# Side-chain swaps in a nanobody against an archaeal aspartyl protease

The starting design was a nanobody (VHH) modelled against an aspartyl protease from Archaea. Every structure and binding outcome here was predicted by computation, and none was measured.

Target sequence: MSRGIKLMGLTYVKIVVENPIKLLKEEVELLVDTGATLPWIPKKILEKIDLEPIGRKKFKTISGESIERDISFARVRYREAEAIVEVVMGEEGDSAVLGIVALESMGYRVNPVTGELEYIGLLAL

Starting nanobody: QVQLVESGGALVQPGGSLRLSCAASGFTIRTGILRWYRQAPGKEREWVAGMLAGGIMTSYEDSVKGRFTISRDDARNTVYLQMNSLKPEDTAVYYCNVYLDKNYWGQGTQVTVSS

Computed backbone of the complex, before any changes:
Amino acid sequence: MSRGIKLMGLTYVKIVVENPIKLLKEEVELLVDTGATLPWIPKKILEKIDLEPIGRKKFKTISGESIERDISFARVRYREAEAIVEVVMGEEGDSAVLGIVALESMGYRVNPVTGELEYIGLLAL
Amino acid sequence: QVQLVESGGALVQPGGSLRLSCAASGFTIRTGILRWYRQAPGKEREWVAGMLAGGIMTSYEDSVKGRFTISRDDARNTVYLQMNSLKPEDTAVYYCNVYLDKNYWGQGTQVTVSS
């Protein structure tokens, strides 16, 4: 038996990212990656919306390498949903991904069969 | 029912300081995005300063950075703008804005910086 796990291919979505204070916004295409906690958004996009870093965090890459990246907070929008979430200011060569925190904060999950985003709302207890 | 009321606008000489207050009633500012805007005569309203809920992020327009400070007092349900080293180009009506489910605006308070 081959145990390849494939989530119905790669799912990319166009997200509006907005500076939540200045209200400047840009569209960005992100890979949906539920294995990532935080969204990683290209720094060049975030600089266009004047998003300032508020701190740095250390991350381990899939190769086990330790890297440091600036972080901030941004509003993300997909269709009628939005949320303010912590974002990693991605450097050149980083994957641009929409992580699980942003998905769930907007009320979405990934359908495990089709790989498509499904709106499920914000769940309380 | 929902209301924002600015106060503290005055006539002041260049180099002076003012503190603007924005008192909210009918809702709590604690979870809101807090912003100050200003509108000079004949100009469009422009953003000046802002603060996310919890104070985790503040940001300022370049010309006021280092001179103006946005702050909050959740117990008094009030937003502040401390303005130091005032210049004639800071003359404007200053507006408080709080964003929650929608934008709430105050009526504005006049700041005039003149010799």
């Amino acid at each position: 038996m081959s145990r390849g796990i494939k989530l119905m291919g790669l799912t990319y979505v166009k997200i509006v990212v907005e500076n939540p204070i200045k209200l400047l916004k840009e569209e960005v295409e992100l890979l949906v990656d539920t294995g990532a906690t935080l969204p990683w958004i290209p720094k060049k996009i975030l600089e266009k919306i004047d998003l300032e870093p508020i701190g740095r965090k250390k991350f381990k890459t899939i190769s086990g390498e330790s890297i440091e990246r600036d972080i901030s907070f941004a509003r993300v929008r997909y269709r009628e949903a939005e949320a303010i979430v912590e974002v990693v200011m991605g450097e050149e060569g980083d994957s641009a991904v929409l992580g699980i925190v942003a998905l769930e904060s907007m009320g979405y999950r990934v359908n495990p069969v089709t790989g498509e985003l499904e709106y499920i709302g914000l769940l309380a207890l | 029912q929902v209301q924002l009321v600015e106060s503290g606008g005055a006539l002041v000489q260049p180099g002076g300081s003012l503190r603007l207050s924005c008192a909210a009633s009918g809702f709590t500012i604690r979870t809101g995005i807090l912003r100050w805007y200003r509108q000079a005569p004949g100009k469009e309203r422009e953003w000046v300063a802002g603060m996310l809920a919890g104070g985790i992020m503040t940001s300022y327009e370049d010309s006021v950075k280092g001179r103006f400070t946005i702050s909050r007092d959740d117990a008094r349900n009030t937003v502040y703008l401390q303005m130091n080293s005032l210049k004639p180009e800071d003359t404007a009506v200053y507006y408080c804005n709080v964003y929650l489910d929608k934008n709430y605006w105050g009526q504005g308070t006049q700041v005039t910086v003149s010799s």

Numbering runs sequentially along each chain, not by an antibody scheme. In CDR1, the binder's I33 rested on target I84 and its R35 on target L23. In CDR2, L52, I56, M57 and S59 together covered target P20, I21, I54 and F73. Framework W47 lay against target I21 and K22, and framework K65 formed a salt bridge with target E52.

Each trial modified the best design so far, called the reference. Swapped positions always belong to the binder.

## Trial 1: S to Y at position 59

S59 sat against target I21. When tyrosine was introduced, predicted binding weakened, and the reference stayed. The variant had no reliable pose, so crowding by the ring was only a possible explanation.

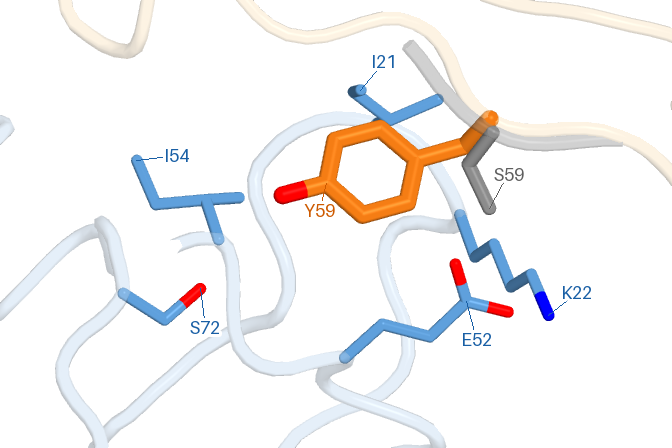
S to Y at position 59, overlaid on the earlier pose near target I21, K22 and E52, with the old side chain gray, the new one orange and target residues blue. Here and below, any dashes link polar atoms that lie close in one sampled model; the text goes by what most predictions agree on, which may be fewer bonds.

## Trial 2: T to S at position 28, G to I at 54, Y to E at 99

T28 and G54 had no steady target contact, while Y99 in CDR3 grazed target R75 and E82. In the model, these swaps appeared to leave the binder far better at binding, and all were carried forward.

S28 and binder I54 made no steady contact, but E99 formed a salt bridge with target R75. Binder R35 gained hydrogen bonds to the backbone of target P20 and I21, though it also neared the like-charged R75. Charge pairing plausibly helped, but this trial could not apportion credit.

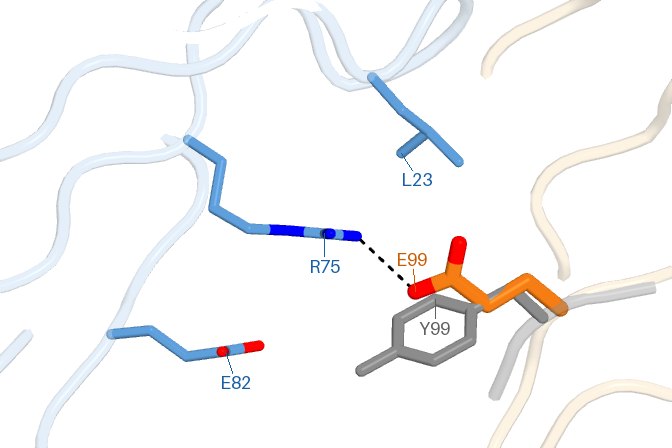
Y to E at position 99, with target L23, R75 and E82.

## Trial 3: S to K at position 59

S59 still touched target I21. The predicted verdict on lysine was greatly reduced binding. K59 reached target I21 and K22, formed salt bridges with D50 and E52, and hydrogen-bonded to the D50 backbone, while binder I33 lost target P20. The long chain may have disturbed the fit more than its charge pairs repaid.

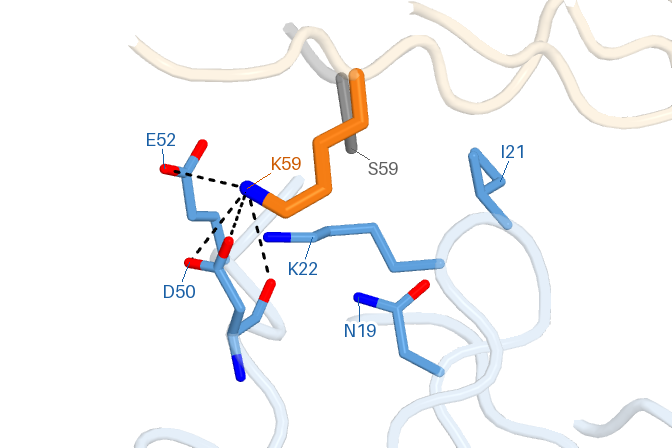
S to K at position 59, with target I21, K22, D50 and E52.

## Trial 4: I to M at position 56, M to W at 57, S to Y at 59

I56 brushed target I54, M57 lay across target P20, I21, L51 and I54, and S59 met target I21. What this variant did to predicted binding was reduce it sharply. No dependable pose emerged. Two added rings may have overfilled the interface, and Y59 had already been unfavorable alone.

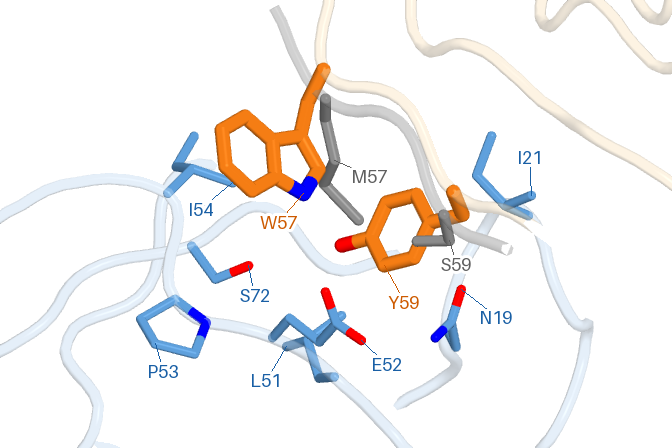
M to W at position 57 and S to Y at 59, with target I21, L51, E52 and I54.

## Trial 5: R to S at position 30, I to V at 33, E to Y at 99

R30 had no steady contact, I33 rested on target P20 and I84, and E99 paired with target R75. When these swaps entered the reference, modelled binding was much weakened. The binder took a different pose, with V33 against target E52 and I54, Y99 against E52, and S30 still free. Losing the salt bridge while trimming a hydrophobic contact may have unseated it.

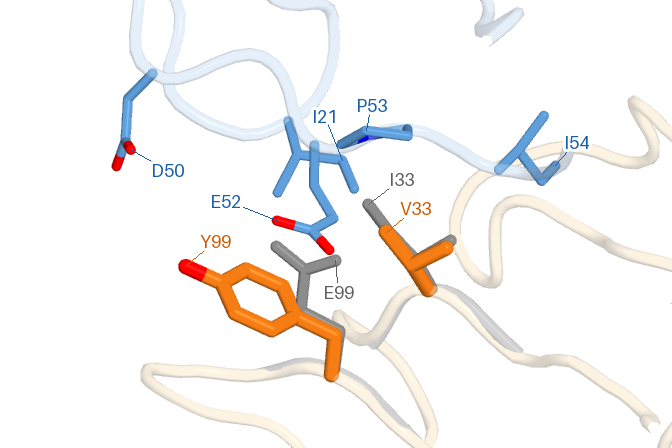
I to V at position 33 and E to Y at 99, with the old binder overlaid on the new pose near target E52 and I54.

## Trial 6: G to R at position 50, S to T at 59, E to M at 99

G50 skimmed target I21, S59 leaned on it, and E99 bridged to target R75. In the model, this set appeared to leave the binder far worse at binding, and its pose was uncertain. Methionine cannot form a salt bridge, and arginine may not have fitted beside I21, but no swap was isolated.

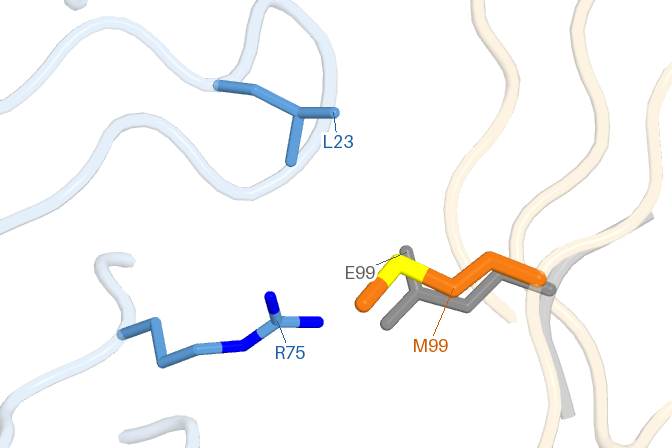
E to M at position 99, overlaid on the earlier pose near target L23 and R75.

## Trial 7: G to A at position 55

G55 made no steady target contact. The computed verdict on alanine was improved binding, and this variant became the reference. A55 settled against target F73, although binder L52 lost target P20. The methyl group probably supplied a small hydrophobic contact, and may also have steadied the loop.

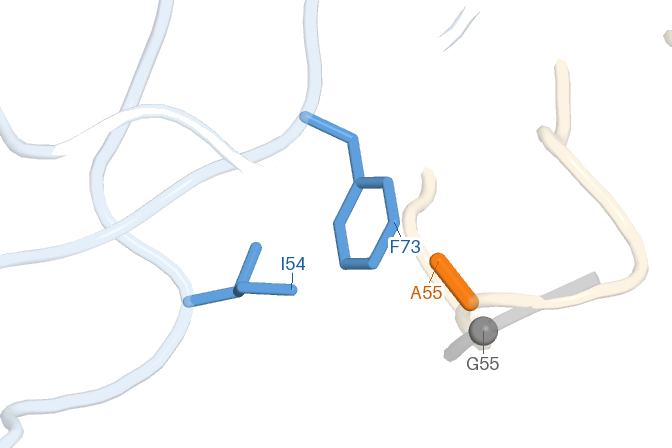
G to A at position 55, with target I54 and F73.

## Trial 8: R to H at position 35

R35 hydrogen-bonded to the backbone of target P20 and I21, lay against L23 and sat near the like-charged R75. What histidine did to predicted binding was reduce it.

H35 touched only target I21. Binder I33 lost target P20 and I21, L52 regained P20, and K65 approached the like-charged target K22. Histidine was probably too short to reproduce arginine's hydrogen bonds.

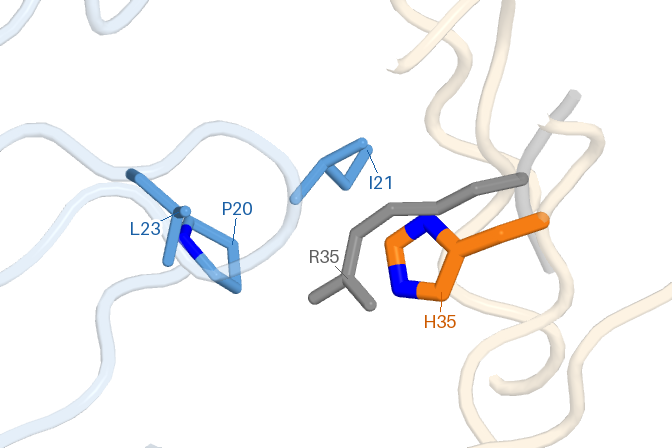
R to H at position 35, with target P20, I21 and L23.

## Trial 9: R to V at position 35

The reference still had R35 engaging target P20, I21 and L23. When valine was introduced, predicted binding fell steeply.

V35 made no steady contact, binder I33 lost target P20, and E99 neared the like-charged target E82. A new hydrogen bond from binder W47 to the target I21 backbone, and L52's return to P20, did not compensate. Valine apparently lacked both the reach and the hydrogen-bond donors needed.

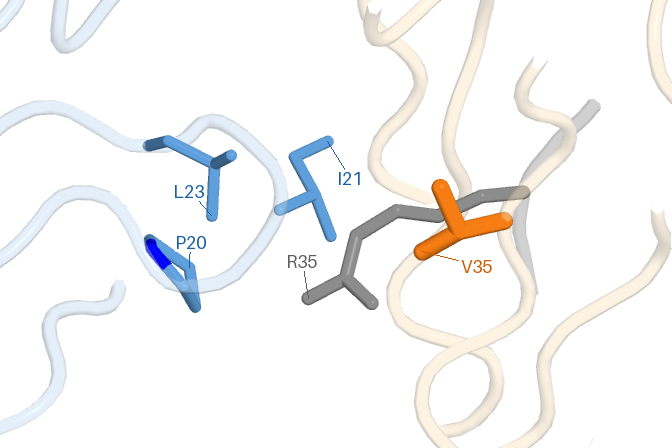
R to V at position 35, with target P20, I21 and L23.

## Trial 10: T to W at position 58

T58 made only glancing contact with target I21. In the model, tryptophan appeared to leave the binder worse at binding. W58 engaged I21 no better, and binder L52 lost target F73. The bulk may have shifted CDR2 while adding nothing useful.

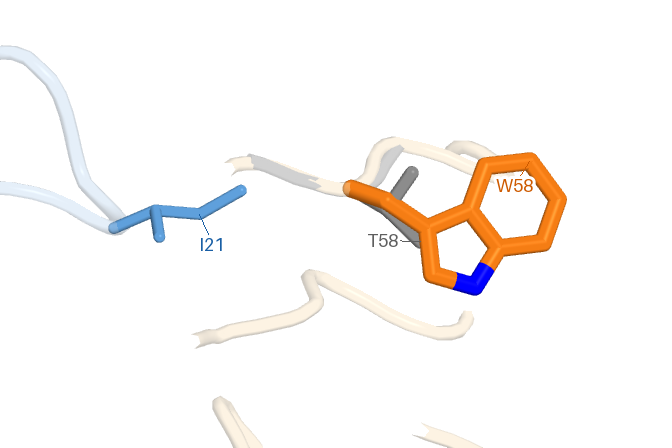
T to W at position 58, with target I21.

## Trial 11: I to D at position 56

By now I56 had no steady target contact. The predicted verdict on aspartate was improved binding, and the swap joined the reference. D56 made no steady contact either, so the contacts did not explain the gain. A polar residue may simply have suited an exposed position.

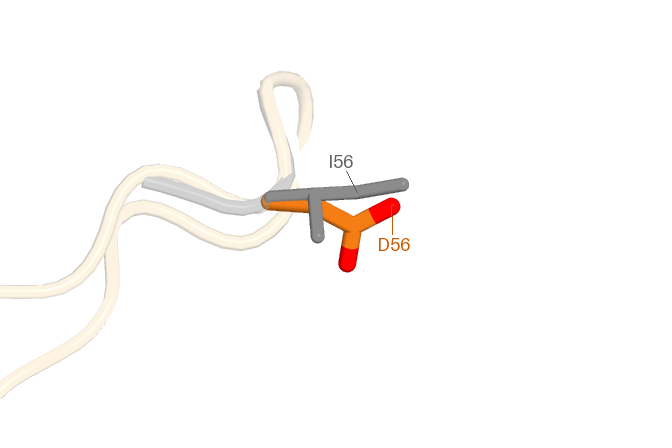
I to D at position 56, with no target residue close enough to draw.

## Trial 12: G to F at position 50, M to W at 57, S to G at 59

G50 grazed target I21, M57 spanned target P20, I21, I54 and F73, and S59 touched I21. What this combination did to computed binding was reduce it greatly. No trustworthy pose was found. Crowding around target I21 was plausible, though no single swap could be blamed.

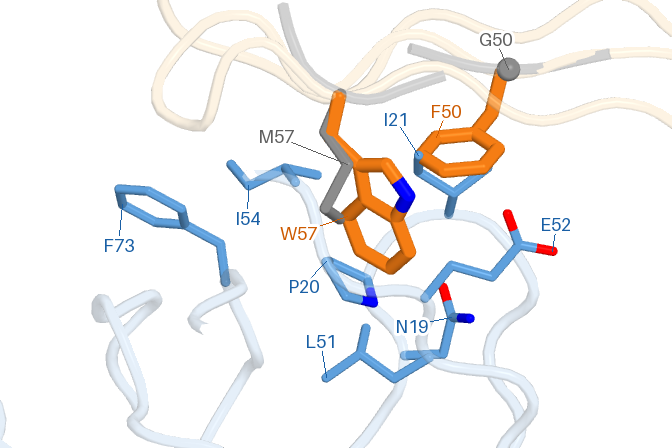
M to W at position 57 and G to F at 50, overlaid on the earlier pose near target P20, I21, I54 and F73.

## Trial 13: R to F at position 35

R35 held the backbone of target P20 and I21 and rested on L23. When phenylalanine was introduced, modelled binding weakened. F35 contacted target I21, but binder I33 lost that residue and E99 neared target E82. As with histidine, a ring seemed to preserve some packing without replacing the hydrogen bonds.

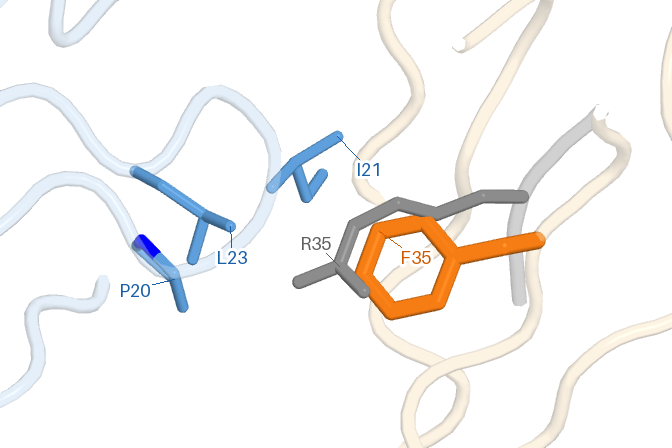
R to F at position 35, with target P20, I21 and L23.

## Trial 14: E to Y at position 99

E99 was paired with target R75. In the model, restoring the original tyrosine appeared to leave the binder far worse at binding. Y99 merely brushed target R75 and E82, while binder I33 lost target I21 and I84, and R35 lost L23. This isolated swap suggested that the salt bridge also held neighboring contacts in place, and that E99 had contributed substantially in trial 2.

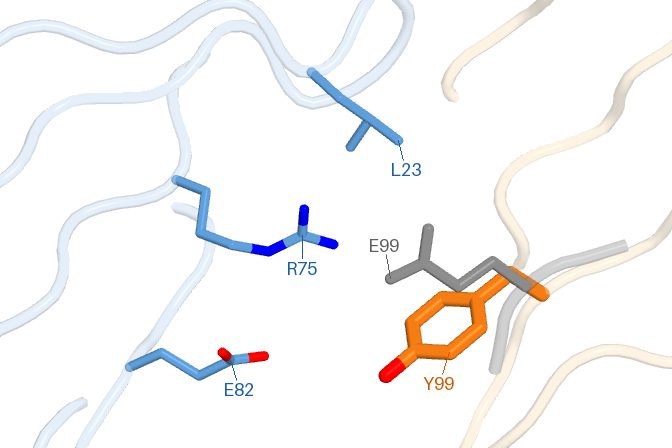
E to Y at position 99, with target L23, R75 and E82.

## Trial 15: S to T at position 28, R to S at 30, D to N at 56

None of these residues touched the target steadily. The predicted verdict was essentially unchanged binding, and the reference was retained. The replacements also stayed clear of the target. Unless their effects cancelled, position 56 did not require a negative charge.

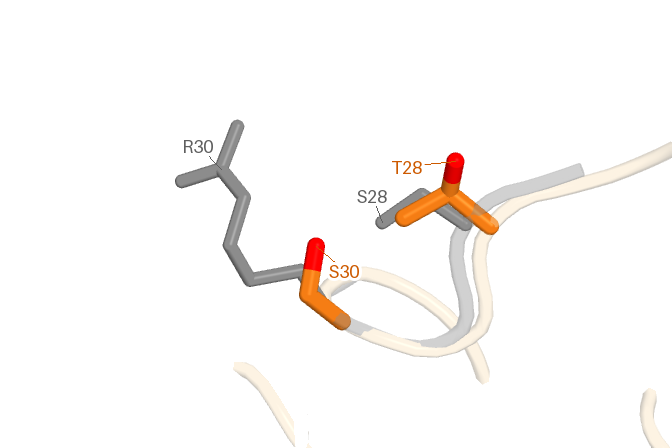
S to T at position 28 and R to S at 30, with no target residue close enough to draw.

## Trial 16: A to F at position 55

A55 rested on target F73. What phenylalanine did to predicted binding was reduce it. F55 still met F73, but binder I33 lost target I84. A methyl group seemed to fit here, whereas a ring may have nudged the binder away.

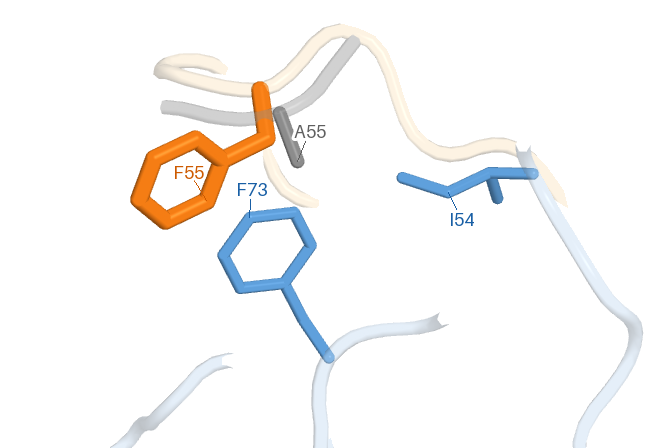
A to F at position 55, with target I54 and F73.

## Trial 17: S to F at position 59

S59 remained against target I21. When phenylalanine was introduced, predicted binding was greatly weakened. F59 spread over target I21, K22, L51 and E52, but binder M57 lost I21. Together with the tyrosine and lysine results, this suggested that large side chains here disrupted the surrounding fit.

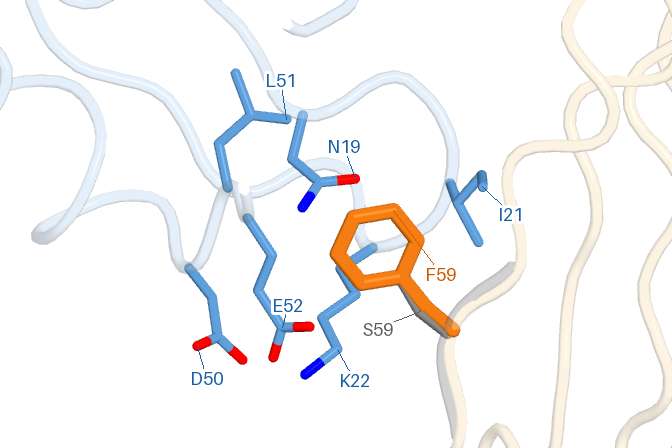
S to F at position 59, with target I21, K22, L51 and E52.

## The resulting design

The best design came from trial 11 and carried T to S at position 28, G to I at 54, G to A at 55, I to D at 56 and Y to E at 99. It was predicted to bind far better than the start, with a confidently modelled interface.

Final nanobody: QVQLVESGGALVQPGGSLRLSCAASGFSIRTGILRWYRQAPGKEREWVAGMLAIADMTSYEDSVKGRFTISRDDARNTVYLQMNSLKPEDTAVYYCNVELDKNYWGQGTQVTVSS

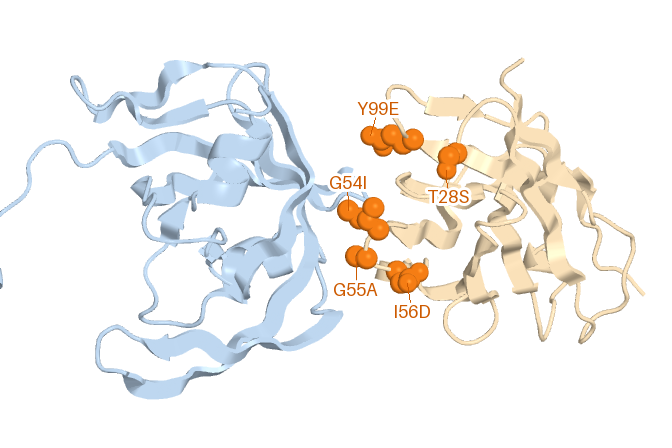
The whole final complex, with the target pale blue, the binder pale orange and side chains that differ from the start as orange spheres.

## What this target wants from a binder

The predictions favored two polar anchors: glutamate at binder position 99 to pair with target R75, and arginine at 35 to reach the backbone of target P20 and I21. Around them, binder I33, W47, L52 and M57 covered a largely hydrophobic surface formed by target P20, I21, I54, F73 and I84, while binder I54 and A55 also met F73. Of these packing positions, only 55 was tested alone, and alanine was preferred. Serine was favored at 59, as was a polar residue at 56.

The predictions argued against replacing either anchor, against rings at 55 or 58, and against large side chains at 59, even those that added contacts. Bulk at 50 and 57 was also suspect, though it was tried only in combinations.